The starting design is a 91-residue, three-helix minibinder that lays its second and third helices against a bacterial DUF3368 domain-containing protein.

Target sequence: MIAVSNTSPLNYLILIGDAHLLEKLYERVMIPQAVLTELQAEGAPASVQEWMANLPGWIEVREVPDPDPTLALDRGEQEAITLAQKVKAGVILLDERRGREAARSRGLMVVGTLGILEAAAEQGLIDLKASLARLQQTTFRAPAILLEEILERHARRKQE

Starting binder sequence: GLEEVRRAVAREIPVLERLIESFERRLHERYPPGEDLPPDIEALIIYSIDVVRNTGEEIAAARTEREARQVYIDLVARIERFKRYYGEVFQ

Predicted starting complex, target first:
């Protein structure tokens, strides 16, 4: 399946050293040009800028010259949703609530950073507890009770 | 049997949906349109909406009663945790 990623999921996966999971979970990974630009900008974390300067060959960057103007979202989200519809992506990777709502209203399957890590853990690709601990050391915001639930759900499913 | 568990899941999904809708409605009273929600609250809403959608897919994909019961257990646990958090926010 084709995955189209917005800025936030890719940023956090790079920060915790888990960006390679995208290649393992999805057949093709695409990002719009706006997302590439955001991740290379001086405002992005230095380690993310460096990772993007040596972009792996499995990430495809796509121009989105006419993003859907009816999306009242930032440029990166506009381009990601437009691209996902154009290529009939199997999933769009988004964390922000308004972007997720817009993508769902367009019939797109939405997965966030936590969902990517859960999917990777279900396939045995990561130690979920360790990955979530690294995520908690970033600016990624999730309540502790949510992270505990994710770990409990994973533990219950592992014991079947 | 498997179909009995699938029906139980189908009955509980709307419970979580209605809780999320009620929670969002009360949040809009506290955080008017144009204001951002606290990041932790927003993340919880996002994850709970994902649970609703993923549960529908998981139960459709379940091939055994054991698989379906696991989906049910996870859904009920999520509903109970959401109720607790809901009360904590508006206490």
């Amino acid at each position: 399946m084709i995955a189209v990623s917005n800025t936030s999921p890719l940023n956090y996966l790079i920060l915790i050293g888990d960006a390679h999971l995208l290649e393992k979970l999805y057949e093709r990974v695409m990002i719009p040009q706006a997302v590439l630009t955001e991740l290379q900008a001086e405002g992005a974390p230095a380690s993310v800028q460096e990772w993007m300067a040596n972009l792996p060959g499995w990430i495809e960057v796509r121009e989105v010259p006419d993003p859907d103007p009816t999306l009242a979202l930032d440029r990166g989200e506009q381009e990601a949703i437009t691209l996902a519809q154009k290529v009939k992506a199997g999933v769009i990777l988004l964390d922000e609530r308004r972007g997720r709502e817009a993508a769902r209203s367009r019939g797109l399957m939405v997965v966030g950073t936590l969902g990517i890590l859960e999917a990777a853990a279900e396939q045995g690709l990561i130690d979920l507890k360790a990955s979530l601990a690294r995520l908690q050391q970033t600016t990624f915001r999730a309540p502790a009770i949510l992270l505990e639930e994710i770990l409990e759900r994973h533990a219950r499913r592992k014991q079947e | 049997g498997l179909e009995e568990v699938r029906r139980a899941v189908a009955r509980e999904i709307p419970v979580l949906e209605r809780l999320i809708e009620s929670f969002e409605r009360r949040l809009h009273e506290r955080y008017p349109p144009g204001e951002d929600l606290p990041p932790d609250i927003e993340a919880l809403i996002i994850y709970s909406i994902d649970v609703v959608r993923n549960t529908g897919e998981e139960i459709a994909a379940a091939r055994t009663e054991r698989e379906a019961r696991q989906v049910y257990i996870d859904l009920v646990a999520r509903i109970e945790r959401f109720k607790r958090y809901y009360g904590e926010v508006f206490q």

All structures are models, and every effect on binding described here is computed rather than measured. Residues mentioned with numbers up to 91 belong to the binder, and those with higher numbers to the target.

The target site is rich in arginine. On binder helix 2, Glu42 forms a salt bridge with Arg97, Asp50 with Arg100 and Arg104, and Glu58 with Arg153 and Arg157. On helix 3, Asp74 pairs with Arg153, Arg156 and Arg157. Binder Tyr47 rests against Leu146 and Ile150 and hydrogen-bonds to Glu118, while Pro39 and Asp40 meet the target loop spanning Phe140 to Pro143.

## Step 1: Asp50 and Tyr85

With Asp50 to Leu and Tyr85 to Asp, predicted affinity falls sharply. The variant cannot be placed reliably on the target. Leucine cannot replace the salt bridges to Arg100 and Arg104, a plausible cause, although putting a charge at position 85, near target Ile145, may also contribute. The starting design remains the parent sequence.

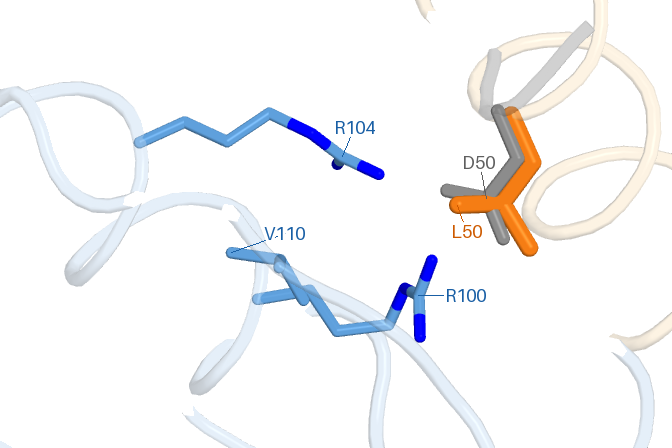
Asp50 to Leu, overlaid on the earlier design's pose, with the old side chain gray, the new one orange and target Arg100, Arg104 and Val110 blue. Here and below, any dashes link polar atoms that lie close in one sampled model; the text counts only contacts that most of the models share.

## Step 2: Glu42 and Arg84

Glu42 to Tyr with Arg84 to Phe also lowers predicted affinity greatly, and both are discarded. No dependable binding arrangement emerges. Arg84 has no consistent target partner, so suspicion falls on the loss of Glu42's charge beside Arg97, or on the bulk of the ring replacing it.

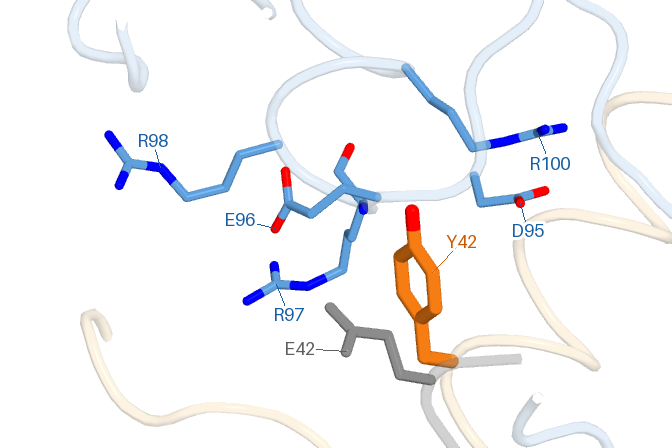
Glu42 to Tyr near target Asp95, Glu96, Arg97 and Arg100.

## Step 3: Glu42 and Tyr47

Glu42 to Asp and Tyr47 to Asp leave predicted affinity about level, and the parent sequence stands. Asp42 keeps the salt bridge to Arg97. Asp47 still touches Leu146 but loses Ile150 and the hydrogen bond to Glu118. The contacts do not explain why these losses cost so little.

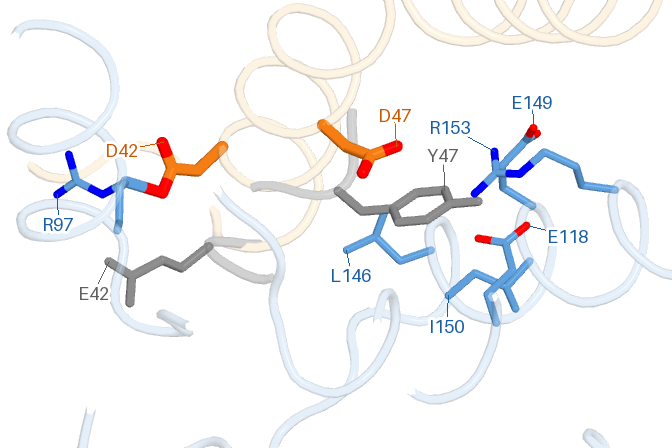
Tyr47 to Asp and Glu42 to Asp with target Arg97, Glu118, Leu146 and Ile150.

## Step 4: Tyr47 and Asp74

After Tyr47 to Arg and Asp74 to Gln, the modelled interface deteriorates severely, and neither is kept. The binder's placement becomes uncertain. Arginine would bring a charge against hydrophobic Leu146 and Ile150, while glutamine removes the charge facing the arginine cluster around Arg153. Either could be responsible.

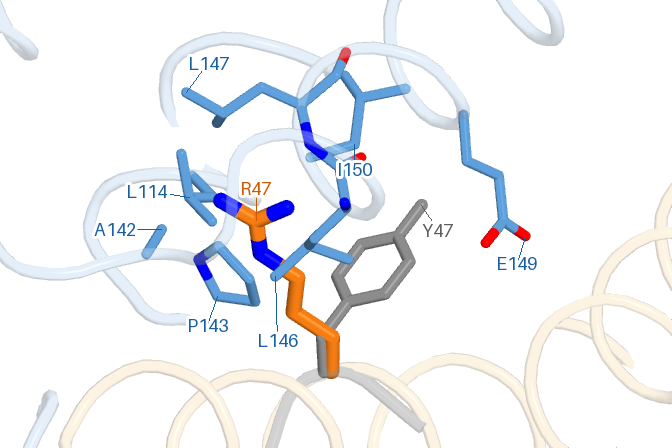
Tyr47 to Arg, overlaid on the earlier design's pose, near target Leu114, Leu146 and Ile150.

## Step 5: Ala43

Ala43 to Thr raises predicted affinity substantially. Alanine, early in helix 2, only grazes the target loop. Threonine sits against Phe140 and Ala142 and hydrogen-bonds to the backbone of Arg141. Its neighbours also engage, Asp40 with Arg141 and Ala142 and Leu44 with Pro143, although Glu42 loses its salt bridge.

A small side chain bearing both a methyl and a hydroxyl appears well suited to a loop that offers nonpolar surface beside exposed backbone. This variant becomes the parent sequence.

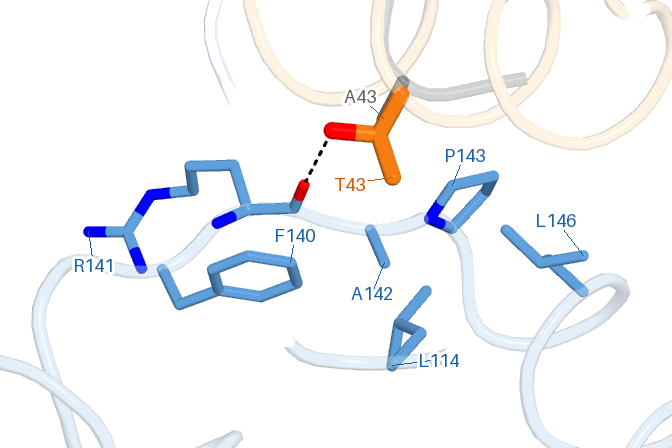
Ala43 to Thr beside target Phe140, Arg141, Ala142 and Pro143.

## Step 6: Asp74

Asp74 to Gln, now made alone, causes a large fall in predicted affinity and is rejected. The salt bridges to Arg153, Arg156 and Arg157 give way to faint contact with the first two. Glutamine is polar but neutral, which suggests that this cluster needs a countercharge. The same loss may have contributed in step 4.

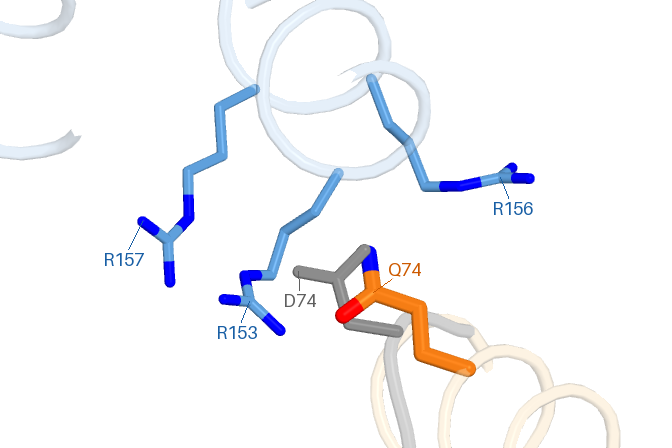
Asp74 to Gln facing target Arg153, Arg156 and Arg157.

## Step 7: Asp40 and Glu42

The modelled interface deteriorates with Asp40 to Gln and Glu42 to Asp, so the parent sequence is retained. Gln40 touches the same loop residues as aspartate, and Asp42 restores a salt bridge to Arg97. Removing a negative charge near target Arg141 may be the cost, but the two effects are not separated.

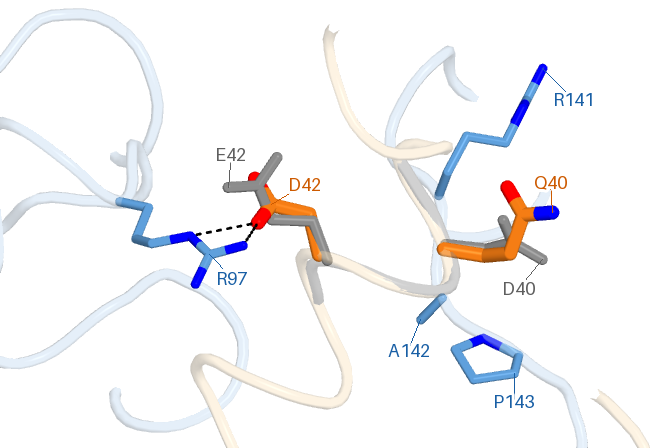
Asp40 to Gln and Glu42 to Asp with target Arg97, Arg141, Ala142 and Pro143.

## Step 8: Pro39 and Glu42

Pairing Pro39 to Gln with Glu42 to Asp lowers predicted affinity, and neither is adopted. Gln39 preserves the contact with Arg141, and Asp42 again pairs with Arg97, so the contacts offer no clear cause. Proline's rigidity may help shape the beginning of helix 2, though Asp42, shared with step 7, could also be at fault.

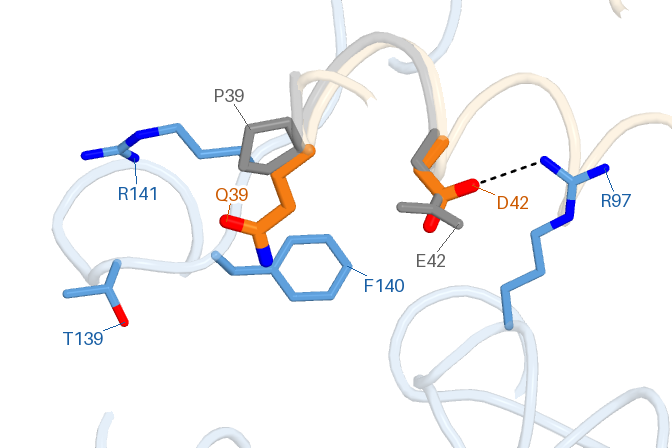
Pro39 to Gln and Glu42 to Asp near target Arg97, Phe140 and Arg141.

## Step 9: Ile73 and Arg78

Ile73 to Leu and Arg78 to Glu, both in helix 3, make little difference to predicted affinity and are not carried forward. Leu73 loses a marginal contact with Arg156. Glu78 puts a like charge beside target Glu149, where arginine had rested, so a positive charge seems dispensable here.

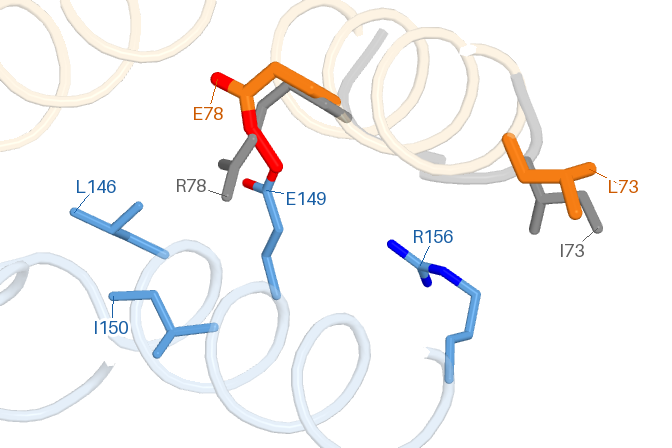
Arg78 to Glu and Ile73 to Leu with target Leu146, Glu149 and Arg156.

## Step 10: Arg66

With Arg66 to Lys, the modelled interface is essentially unchanged, and the parent sequence keeps arginine. Both side chains are long and positive, and both only brush target Glu160 at the edge of the site.

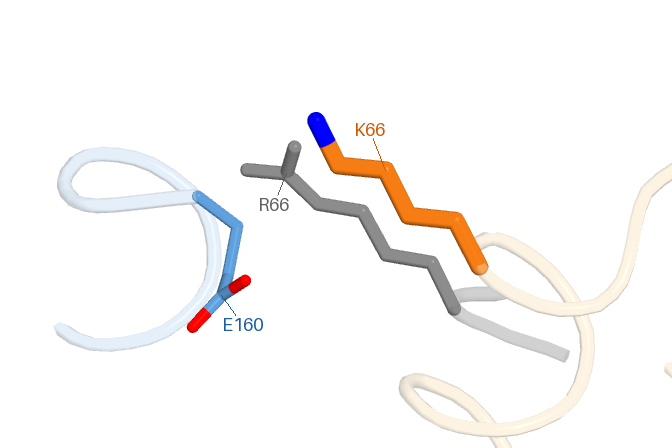
Arg66 to Lys beside target Glu160.

## Step 11: Leu44 and Ile45

Predicted affinity falls steeply on changing Leu44 to Ile and Ile45 to Ala, and the pair is dropped. Ile44 keeps Pro143 but loses Leu146, and Ala45 gives up a slight contact with Arg97. Binder Asp40 also slips from Arg141 and Ala142, while Thr43 trades Phe140 for Pro143. Branching near the backbone at 44, or lost bulk at 45, may shift how helix 2 sits on the loop.

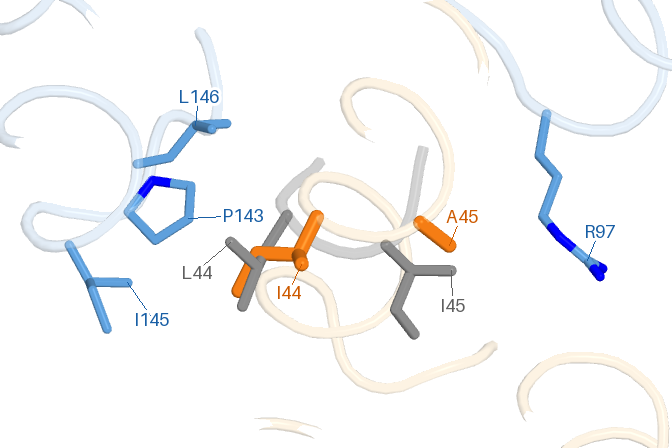
Leu44 to Ile and Ile45 to Ala near target Arg97, Pro143 and Leu146.

## Step 12: Ile49 and Ile73

Ile49 to Lys with Ile73 to Val holds predicted affinity roughly steady, leaving the parent sequence in place. Position 49 exchanges a glancing contact with Arg97 for one with Glu101, and Val73 settles against Arg156. Target Arg97 switches its salt bridge from binder Glu24 to Glu42, perhaps an even trade.

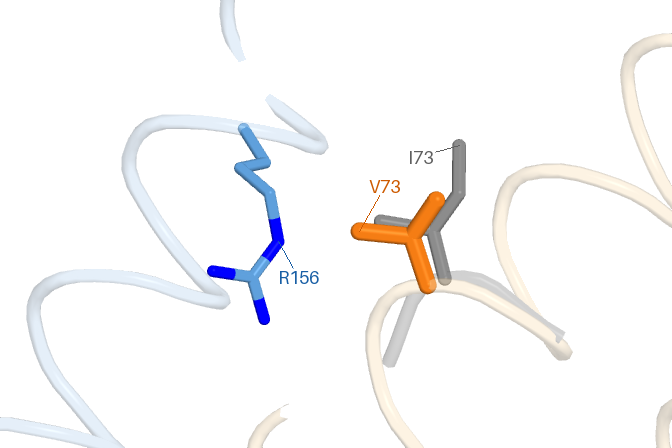
Ile73 to Val next to target Arg156.

## Step 13: Ile46 and Tyr47

Under Ile46 to Phe and Tyr47 to Ala, the modelled interface deteriorates greatly, and both are set aside. Phe46 leaves Arg97, keeps Arg100 and reaches Arg104 and the stretch from Val110 to Gly112. Ala47 retains Leu146 but loses Ile150 and the hydrogen bond to Glu118. The new ring may fit poorly despite its reach, or may fail to offset the missing tyrosine.

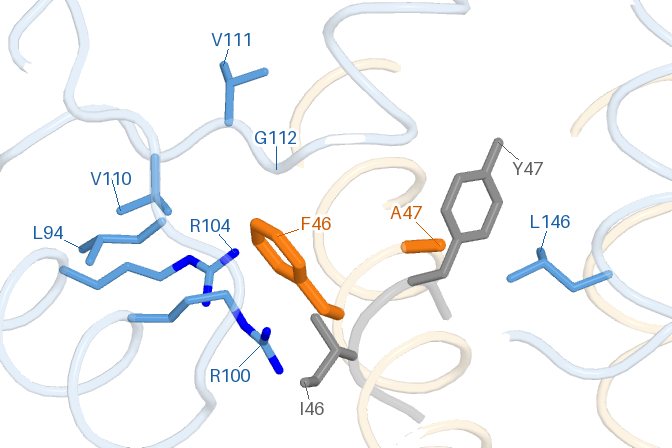
Ile46 to Phe and Tyr47 to Ala among target Arg100, Arg104, Val110 and Leu146.

## Step 14: Asp40 and Ala77

Asp40 to Arg and Ala77 to Lys produce a large drop in predicted affinity and are not kept. Arg40 still lies along the loop, but now sets a positive charge beside target Arg141. Lys77 reaches Arg156, which alanine scarcely met. Both substitutions bring cations to target arginines, making repulsion a likely explanation.

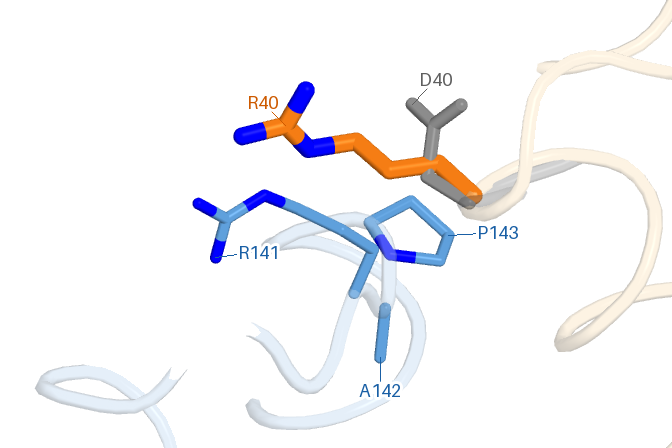
Asp40 to Arg beside target Arg141, Ala142 and Pro143.

## Step 15: Tyr47 and Arg81

When Tyr47 to Leu accompanies Arg81 to Lys, predicted affinity falls sharply, and the parent sequence stays. Leu47 touches Leu114 and Leu146 but loses Ile150 and cannot hydrogen-bond to Glu118. Lys81 keeps the salt bridge to Glu152 but not those to Glu148 and Glu149. Binder Thr43 and Leu44 also lose loop contacts, so the cost may be spread across several sites.

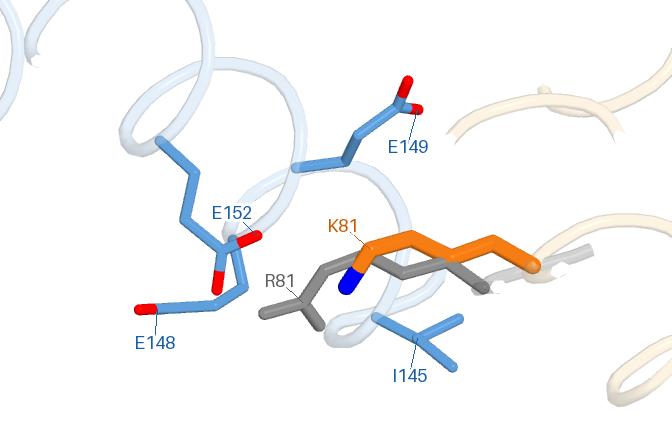
Arg81 to Lys with target Ile145, Glu148, Glu149 and Glu152.

## Step 16: Leu44 and Arg78

With Leu44 to Phe and Arg78 to Asn, the modelled interface improves, and both enter the parent sequence. Phe44 rests on Pro143, without leucine's contact to Leu146 in this model, and Asn78 largely withdraws from Glu149. No added contact accounts for the gain. Aromatic rings often stack well on proline, which is one possible reason, but neither substitution is tested alone.

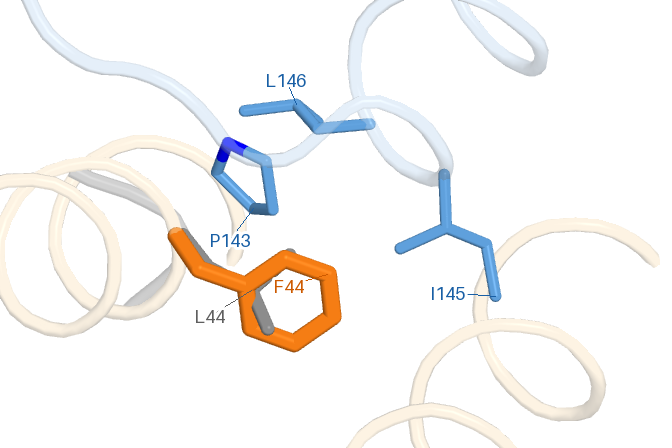
Leu44 to Phe near target Pro143, Ile145 and Leu146.

## Step 17: Asn78 and Arg81

Predicted affinity rises with Asn78 to Phe and Arg81 to Val, giving a new parent sequence. Phe78 lightly touches Leu146 as well as Glu149. Val81 meets Ile145 and Glu149, as did Arg81, which by now forms no salt bridges. The contacts change little, but nonpolar side chains may better suit the hydrophobic surface around Ile145 and Leu146.

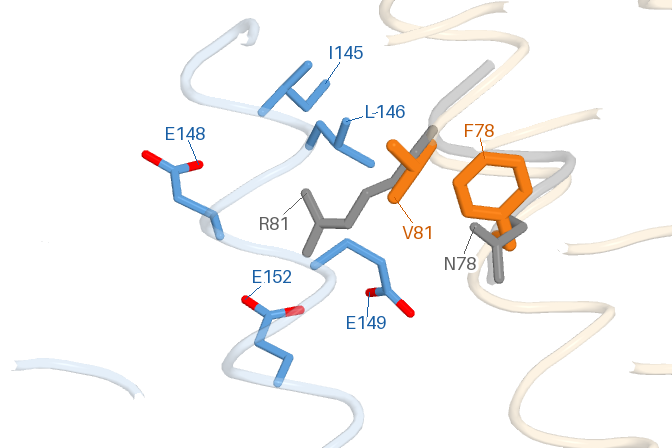
Arg81 to Val and Asn78 to Phe facing target Ile145, Leu146 and Glu149.

## Step 18: Ile49 and Arg66

Ile49 to Met and Arg66 to Tyr leave predicted affinity much the same, and neither is adopted. Met49 makes fuller contact with Arg97, while Tyr66 lies against Glu160 without arginine's salt bridge. These effects may be small or may cancel.

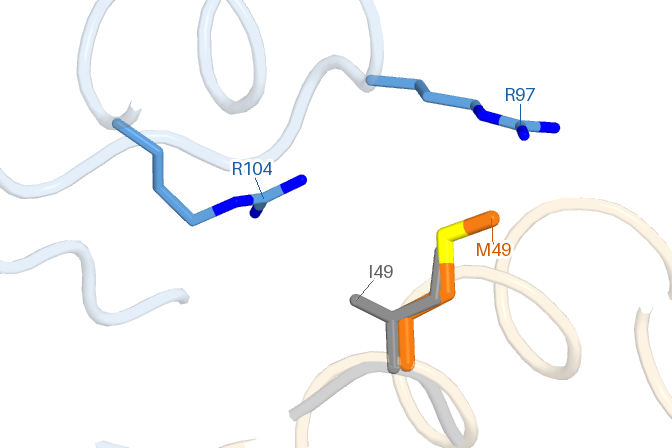
Ile49 to Met near target Arg97 and Arg104.

## The resulting design

The best design is that of step 17, with predicted affinity far above the start. Its net substitutions are Ala43 to Thr, Leu44 to Phe, Arg78 to Phe and Arg81 to Val.

Final binder sequence: GLEEVRRAVAREIPVLERLIESFERRLHERYPPGEDLPPDIETFIIYSIDVVRNTGEEIAAARTEREARQVYIDLVAFIEVFKRYYGEVFQ

Its interface is modelled with confidence. In this complex, binder Phe44 reaches both Pro143 and Leu146, and Val81, Arg84 and Tyr85 gather around target Ile145.

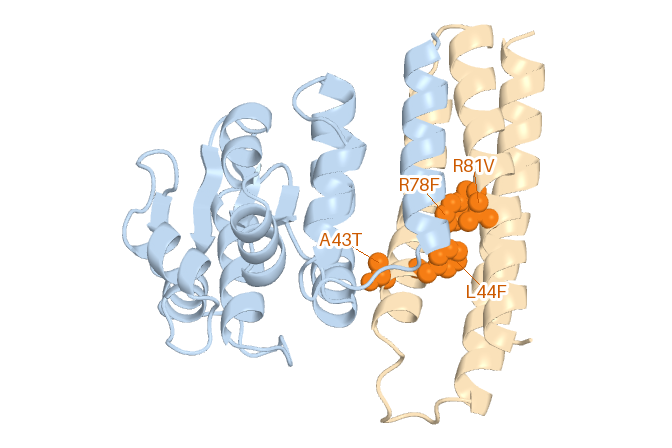
The final complex, with the target pale blue, the binder pale orange and side chains that differ from the start as orange spheres.

## What the target wants

The predictions favor acidic side chains opposite the target's arginines. The clearest case is Asp74, facing Arg153, Arg156 and Arg157. Paired substitutions suggest the same for Asp50, facing Arg100 and Arg104, and for Asp40, beside Arg141.

They also favor a close fit to the loop from Phe140 to Pro143, above all through threonine at binder position 43, which combines packing with a hydrogen bond to the backbone. Nonpolar residues toward Pro143, Ile145 and Leu146 are favored too, although Phe44, Phe78 and Val81 are supported only in combination. Ile46 and Tyr47 are reasonable to retain, but tyrosine is not shown to be essential, since one variant with Asp47 holds level. Positions 49, 66 and 73 tolerate the substitutions tried.

The models argue against neutralizing the acids at 40, 50 and 74, adding positive charge at 40 and 77 beside target arginines, and loosening the hold of helix 2 on the loop.